The target is a desulfoferrodoxin ferrous iron-binding domain-containing protein from Nitrospirota.

Target sequence: MNRLSSRESPSALEQKHVPAIKAPDTVQAGAWFDVRINVGFMQEHPSTPEHWITKIKLLIDGSEAAESEFKKGGITSSNTVLSIKLASNARLEAIEHCNLHGTWISDPVDIKVT

Starting nanobody, numbered sequentially along the chain: EVKLVESGGGLVQPGGSLRLSCAASGSIFGIIFMGWYRQTPGKQRDLVADILNPHSIEYGDSVKGRFTISRDNTKNTVYLQMNSLKPEDTAVYYCYGNDWRNKKYWGQGTQVTVSS

Co-folded model of the target and the binder:
Amino acid sequence: MNRLSSRESPSALEQKHVPAIKAPDTVQAGAWFDVRINVGFMQEHPSTPEHWITKIKLLIDGSEAAESEFKKGGITSSNTVLSIKLASNARLEAIEHCNLHGTWISDPVDIKVT
Amino acid sequence: EVKLVESGGGLVQPGGSLRLSCAASGSIFGIIFMGWYRQTPGKQRDLVADILNPHSIEYGDSVKGRFTISRDNTKNTVYLQMNSLKPEDTAVYYCYGNDWRNKKYWGQGTQVTVSS
Repeated sequence: MNRLSSRESPSALEQKHVPAIKAPDTVQAGAWFDVRINVGFMQEHPSTPEHWITKIKLLIDGSEAAESEFKKGGITSSNTVLSIKLASNARLEAIEHCNLHGTWISDPVDIKVT
Repeated sequence: EVKLVESGGGLVQPGGSLRLSCAASGSIFGIIFMGWYRQTPGKQRDLVADILNPHSIEYGDSVKGRFTISRDNTKNTVYLQMNSLKPEDTAVYYCYGNDWRNKKYWGQGTQVTVSS
């Protein structure tokens, strides 16, 4: 499992592969909200028939909650929006798989539930 | 520390146009999503536009087709071209940045007023 190793000077490989999560800081218990996940947090990841992001997984408190699978390179982008609801505070992580460069995980994102 | 500075707000007649700019400075490493929210008194901030790159853009439903967001990473600046403005677009427009850890940074806001 690969992750961001240098926040001040990320490699080109890290810039194209580490997932970024955008979500609200605080949500109401039981209310639906969107989690946006993009691969390539500083540089765009390519999408070609030979080289693309094949899947994105959302983890909630370390457990897999949802997955977007991208079956055809060159025609799918490296992002997804997942609608979820939470009963209590949770920690989100995103995992992605690149068919050439392996599996990468985001830093955690904490969501407060009120 | 991250600083976001908006410019380009003002008073404009219905049907008019404005272009907002937001320059980011300071410890801007890791700011992934940039964009604009707007707020009217007594309401929460609503998404106007959000950009990572030219292929990853989100617009609020009420502004689709009228507003265009763009980003210049060499200047760390995001732009919002607002066309066909309506009185309902009157709001304080906030630049925001969202870093890779989902931390949010906000500008001071710039007033946009659309009225005869």

All structures and binding changes described here are computational predictions, and none has been checked by measurement.

## Mutant 1: positions 56 and 102

S56->Q with N102->F — predicted call: far worse. In the starting design, S56 in CDR2 hydrogen-bonds to target R36, while N102 in CDR3 lies against target K22, A23 and V109 and hydrogen-bonds to the A23 backbone. The mutant cannot be placed reliably on the target. Phenylalanine lacks asparagine's hydrogen-bonding amide, but either swap could be responsible.

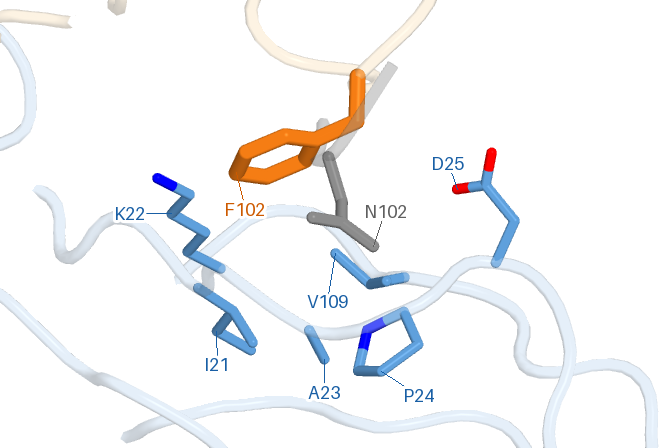
N102->F beside target K22, A23 and V109, with the old side chain gray, the new one orange and target residues blue. Dashes in these pictures mark polar contacts in a single prediction; the discussion ignores those that don't recur across predictions.

## Mutant 2: positions 53 and 98

N53->Y with N98->Y is predicted to weaken affinity greatly. N53 in CDR2 only grazes target E44, and N98 in CDR3 only grazes target I21 and K22. With both tyrosines, no dependable binding mode emerges. A lightly used position may still lack room for a ring.

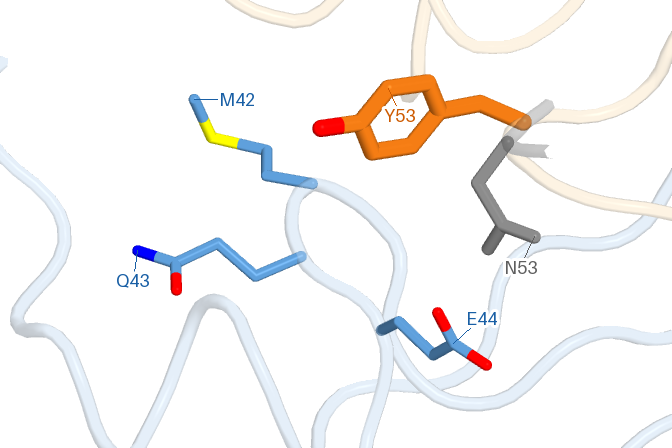
N53->Y near target M42, Q43 and E44.

## Mutant 3: position 98

The swap is N98->L. Predicted outcome: loss of affinity. Leucine is close to asparagine in size, yet the complex becomes uncertain. The faint original contacts with target I21 and K22 do not explain this, though the polar amide may matter to the site or to the shape of CDR3.

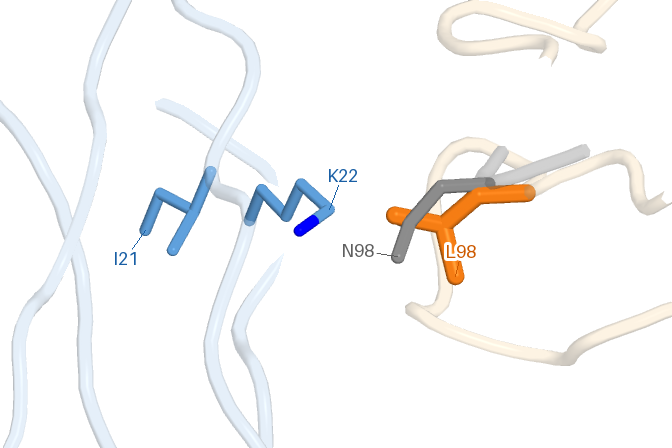
N98->L near target I21 and K22.

## Mutant 4: positions 50 and 102

D50->S with N102->T — predicted call: far worse. D50 in CDR2 forms salt bridges with target K22 and R36, which neutral serine cannot make. Threonine is shorter than N102 and may miss the target A23 backbone. Both losses are plausible, but the mutant has no reliable pose in which to examine them.

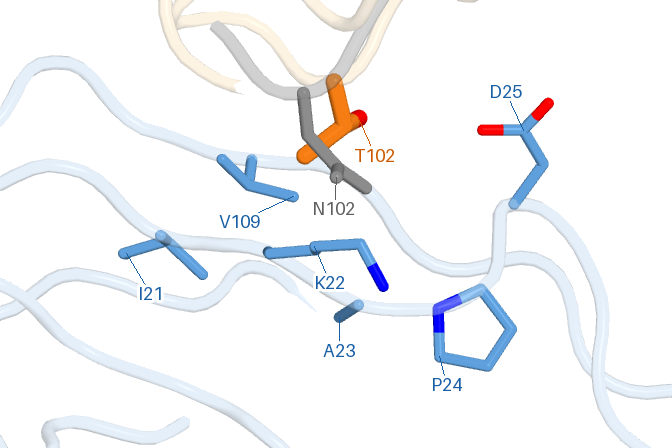
N102->T beside target K22, A23 and V109.

## Mutant 5: position 32

I32->L is expected to leave affinity about as is. I32 in CDR1 rests on target A20, F41 and M42, and leucine keeps A20 and F41 while giving up M42. This hydrophobic patch appears to accept either branching pattern. The starting design remains the parent.

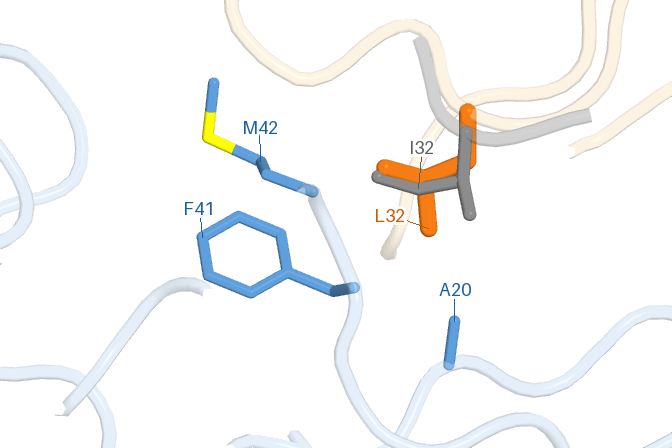
I32->L against target A20, F41 and M42.

## Mutant 6: positions 98 and 101

The swaps are N98->A and R101->N. Predicted outcome: loss of affinity. Both CDR3 residues make only marginal contact in the parent, N98 with target I21 and K22, and R101 with target D107 and V109. The mutant's placement is uncertain. Losing the amide at 98 or the positive charge near acidic D107 could each contribute.

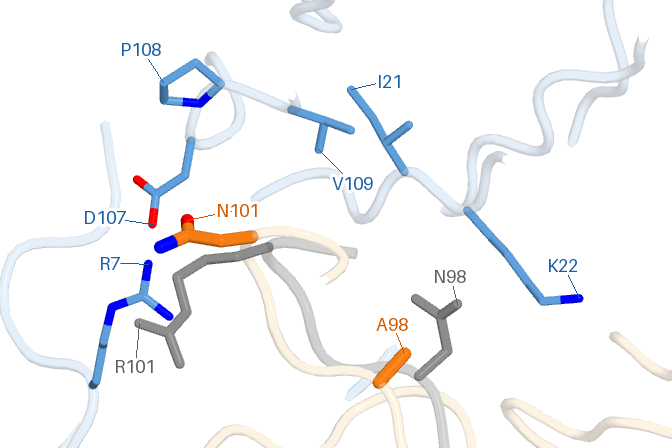
R101->N and N98->A near target I21, K22, D107 and V109.

## Mutant 7: position 54

P54->Y — predicted call: better. P54 in CDR2 has no consistent contact with the target. Tyrosine lies against target N38, Q43 and E44 and hydrogen-bonds to N38 and the G40 backbone. A ring with a polar tip seems well suited to this largely polar surface.

Binder N53 also gains a hydrogen bond to the target M42 backbone, while binder L52 and W100 reach target R36 and A20, respectively. This mutant becomes the parent.

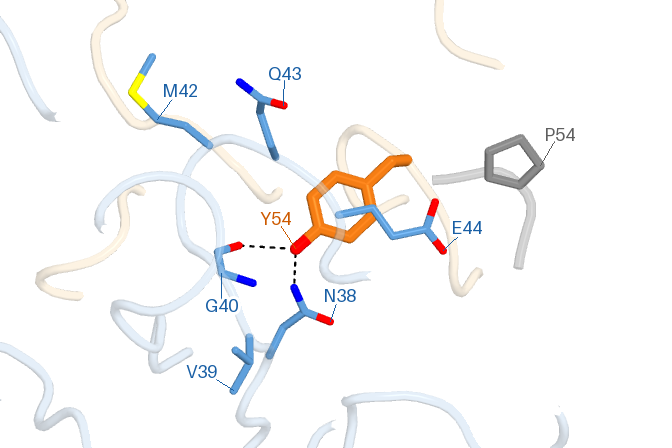
P54->Y among target N38, G40, Q43 and E44, with the old binder laid onto the new pose.

## Mutant 8: positions 53 and 54

N53->I with Y54->R is predicted to weaken affinity. Isoleucine loses the hydrogen bond to the target M42 backbone. Arginine, despite its complementary charge, only brushes target E44 and replaces none of the tyrosine's packing or hydrogen bonds. Binder H55 gains a hydrogen bond to E44, apparently too little to compensate.

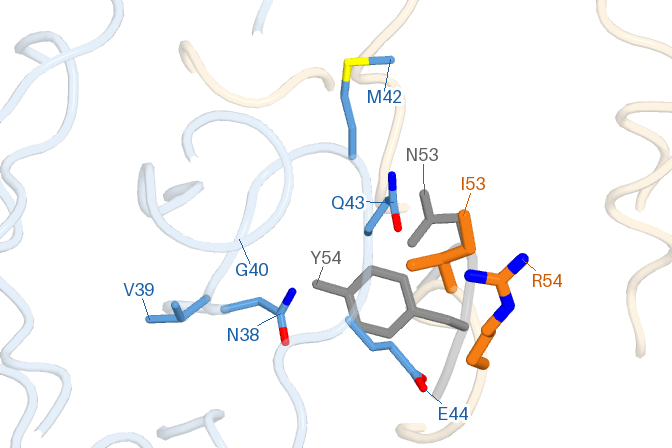
Y54->R and N53->I near target N38, G40, M42 and E44.

## Mutant 9: positions 54 and 102

The swaps are Y54->I and N102->R. Predicted outcome: loss of affinity. Isoleucine keeps none of the tyrosine's contacts. Arginine forms a salt bridge with target D25 and hydrogen-bonds to the backbone of target A23, P24 and D110. However, the binder shifts, so that its F29 leaves target R7 and F41 and its F33 leaves target R36. The new polar contacts do not appear to offset these losses.

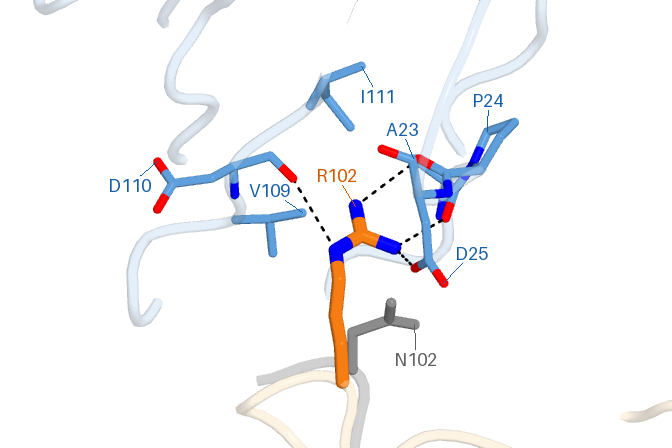
N102->R near target A23, P24, D25 and D110, with the old binder laid onto the new pose.

## Mutant 10: positions 29 and 102

F29->W with N102->L — predicted call: far worse. F29 in CDR1 nestles among target R7, P10, F41 and M42, where tryptophan may be too large. Leucine cannot replace the side-chain hydrogen bonding of N102 near target A23. No trustworthy complex results, and the two effects cannot be separated.

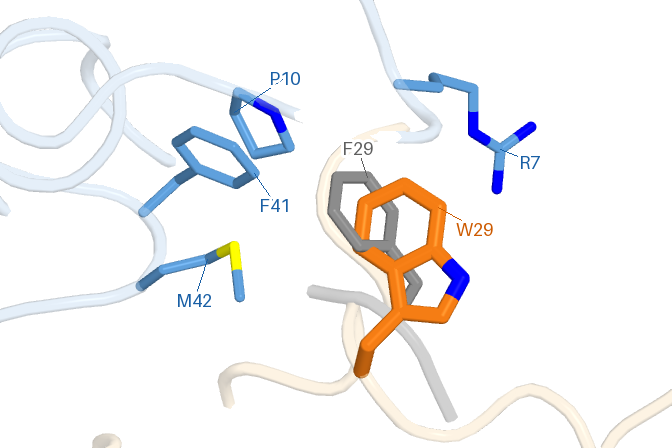
F29->W near target R7, P10, F41 and M42, with the mutant laid onto the parent's pose.

## Mutant 11: positions 52 and 55

L52->I with H55->R is predicted to improve affinity. In CDR2, isoleucine keeps the contact with target N38 but drops R36. H55 only skims target N38, E44 and N79, whereas the longer, positively charged arginine forms a salt bridge with E44. Binder F33 gains packing against target A20 and N38, though binder I32 and Y54 shed some contacts.

The salt bridge may help, but neither swap is tested alone. Both are carried into the new parent.

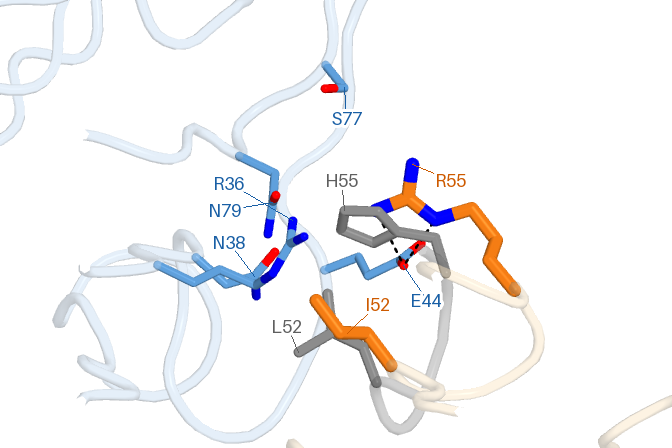
L52->I and H55->R near target R36, N38, E44 and N79.

## Mutant 12: position 53

The swap is N53->Y. Predicted outcome: loss of affinity. In this parent, N53 makes only light contact with target M42, Q43 and E44. Tyrosine packs against M42 and Q43 and hydrogen-bonds to their backbone, while binder F33 loses target N38. The contacts look richer overall and do not explain the decline.

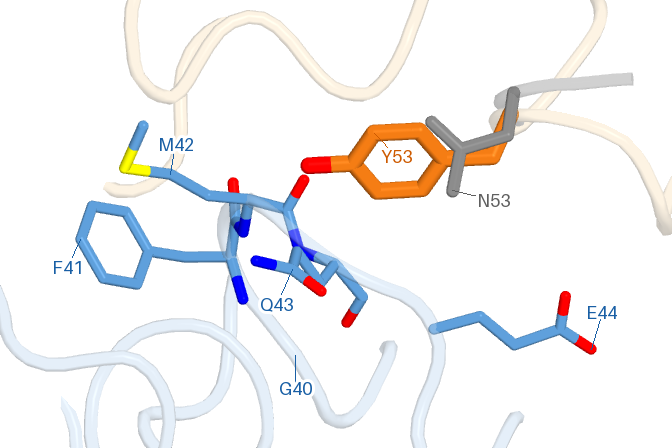
N53->Y against target M42 and Q43.

## Mutant 13: position 104

K104->N — predicted call: far worse. K104 in CDR3 hydrogen-bonds to the target A23 backbone and both packs and forms a salt bridge with target D25. Short, neutral asparagine scarcely reaches either. Binder W100 also loses target A20 and F41, and binder F33 loses target R36. Lysine's length and charge probably help hold this edge of the interface.

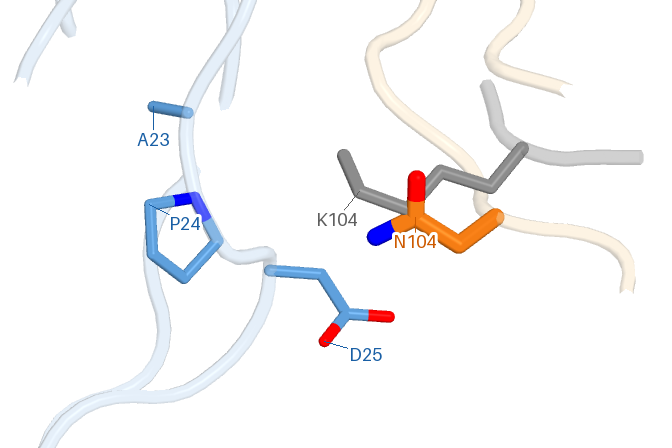
K104->N near target A23, P24 and D25.

## Mutant 14: position 104

K104->R is predicted to weaken affinity. Arginine retains the positive charge and the hydrogen bond to the target A23 backbone, but no longer engages D25. Binder N98 also loses its packing against target K22. Charge alone seems insufficient, and lysine's compact tip may fit better than arginine's broad one.

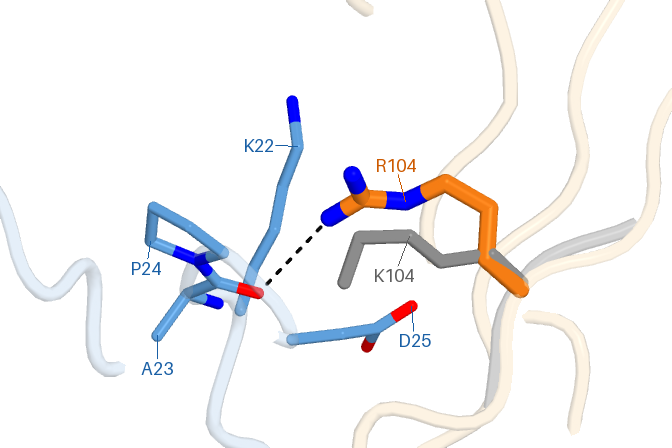
K104->R near target K22, A23 and D25.

## Mutant 15: positions 56 and 100

The swaps are S56->V and W100->L. Predicted outcome: gain of affinity. S56 no longer contacts the target consistently in this parent, and neither does valine. W100 in CDR3 spans target L4, R7, A20, F41 and D107, hydrogen-bonding to the last. Leucine gives up L4, R7 and that bond, keeps the other packing and adds target V18.

Binder I32 regains target A20 and binder Y54 hydrogen-bonds to the target V39 and G40 backbone, although the salt bridge from binder K104 to target D25 lapses. The smaller leucine may let the surfaces settle together, but an indirect effect of valine cannot be excluded. Both swaps pass into the new parent.

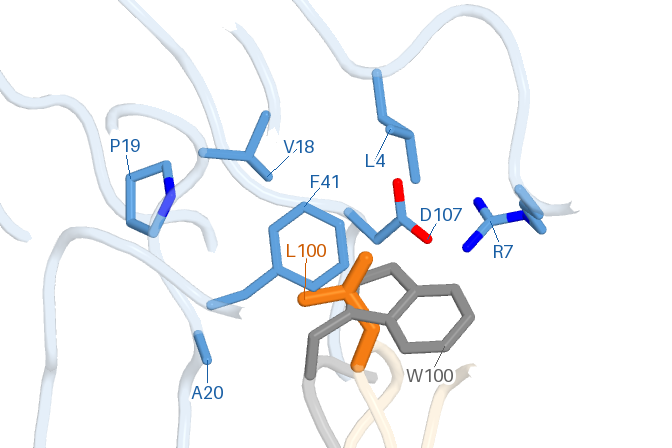
W100->L among target L4, R7, V18, A20, F41 and D107.

## Mutant 16: positions 30 and 53

G30->S with N53->Y — predicted call: essentially no difference. Position 30 in CDR1 makes no steady contact with either residue. At 53, tyrosine trades a hydrogen bond to the target M42 backbone for packing against M42. Binder I52 regains target N38, while binder Y54 loses its hydrogen bonds to target N38 and V39. These changes may roughly cancel, and the parent is kept.

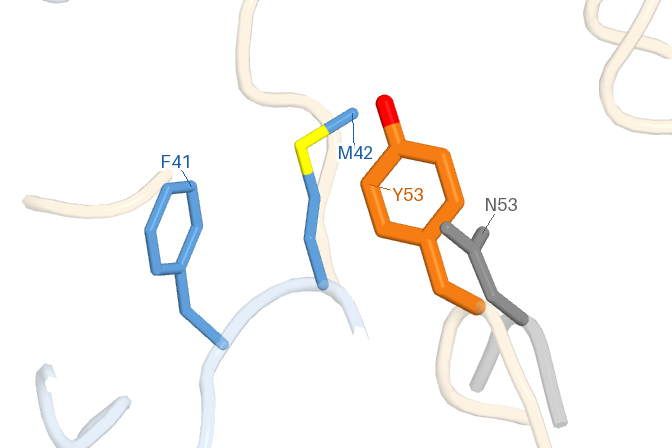
N53->Y beside target F41 and M42.

## Mutant 17: positions 53 and 58

N53->Y with E58->G is expected to leave affinity about as is. Tyrosine again packs against target M42, with the same neighboring changes. Glycine removes the salt bridge between E58 in CDR2 and target R36 without an evident penalty, suggesting that this bridge is dispensable here. Neither swap is retained.

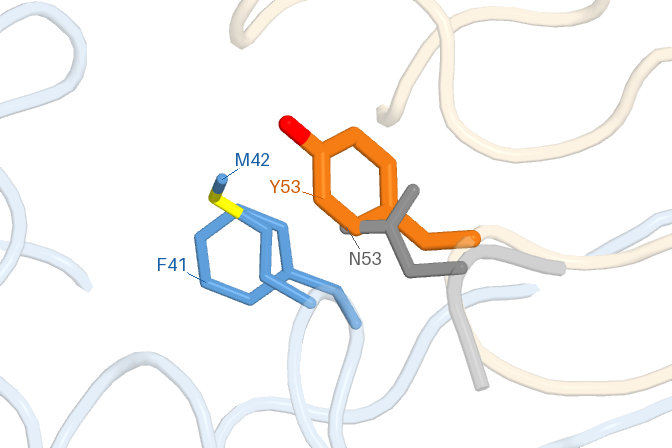
N53->Y next to target F41 and M42.

## Mutant 18: positions 53 and 55

The swaps are N53->E and R55->F. Predicted outcome: loss of affinity. Glutamate cannot donate a side-chain hydrogen bond to the target M42 backbone and brings negative charge near target E44. R55 by now only grazes target N38, S77 and N79, and phenylalanine adds packing against N79. Binder Y54, however, loses its hydrogen bond to target V39 and its packing against G40 and M42, which may account for the decline.

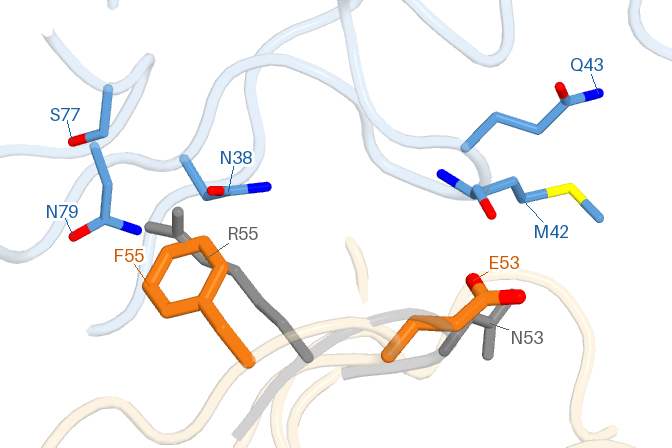
R55->F and N53->E near target N38, M42, Q43 and N79.

## What the target favors

The best design is mutant 15, which carries L52->I, P54->Y, H55->R, S56->V and W100->L. It is predicted to bind far better than the starting nanobody, through a confidently modelled interface.

Final sequence: EVKLVESGGGLVQPGGSLRLSCAASGSIFGIIFMGWYRQTPGKQRDLVADIINYRVIEYGDSVKGRFTISRDNTKNTVYLQMNSLKPEDTAVYYCYGNDLRNKKYWGQGTQVTVSS

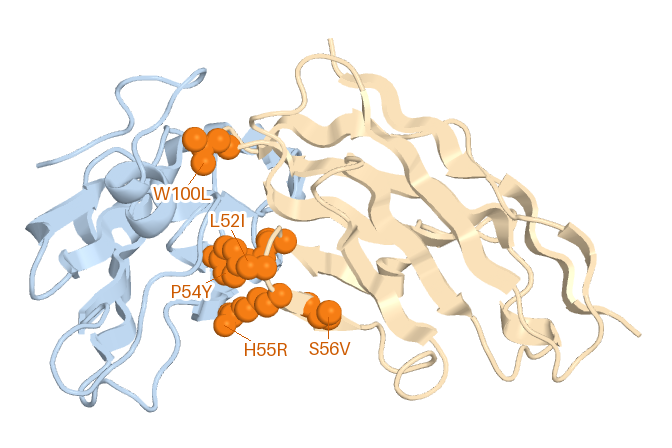
The final complex, with the target pale blue, the binder pale orange and side chains that differ from the start as orange spheres.

The predictions favor hydrophobic side chains over the target surface formed by P10, V18, A20, F41 and M42. The binder supplies F29, isoleucine or leucine at 32, and L100, with F33 extending toward target K22 and R36. Along target N38 to E44, they favor a tyrosine at binder position 54 that can both pack and hydrogen-bond, the only gain traced to a single swap. Asparagine suits neighboring position 53, where tyrosine is at best neutral. I52, R55 and V56 arrive in paired swaps, so their individual value is unknown.

The target strand from I21 to A23 and the charges around it call for polar partners. Binder D50 and Y96 engage target K22, N98 hydrogen-bonds to the I21 backbone, and N102 and K104 hydrogen-bond to the A23 backbone. Binder R101 pairs with target D107, although it also sits near the like charge of target R7.

The predictions argue most directly against leucine at binder position 98 and asparagine or arginine at 104. Replacing F29, D50, Y54 or N102 also fares poorly, though only in double mutants. Extra bulk or a new local contact is no assurance of a predicted gain, particularly when existing contacts are lost elsewhere.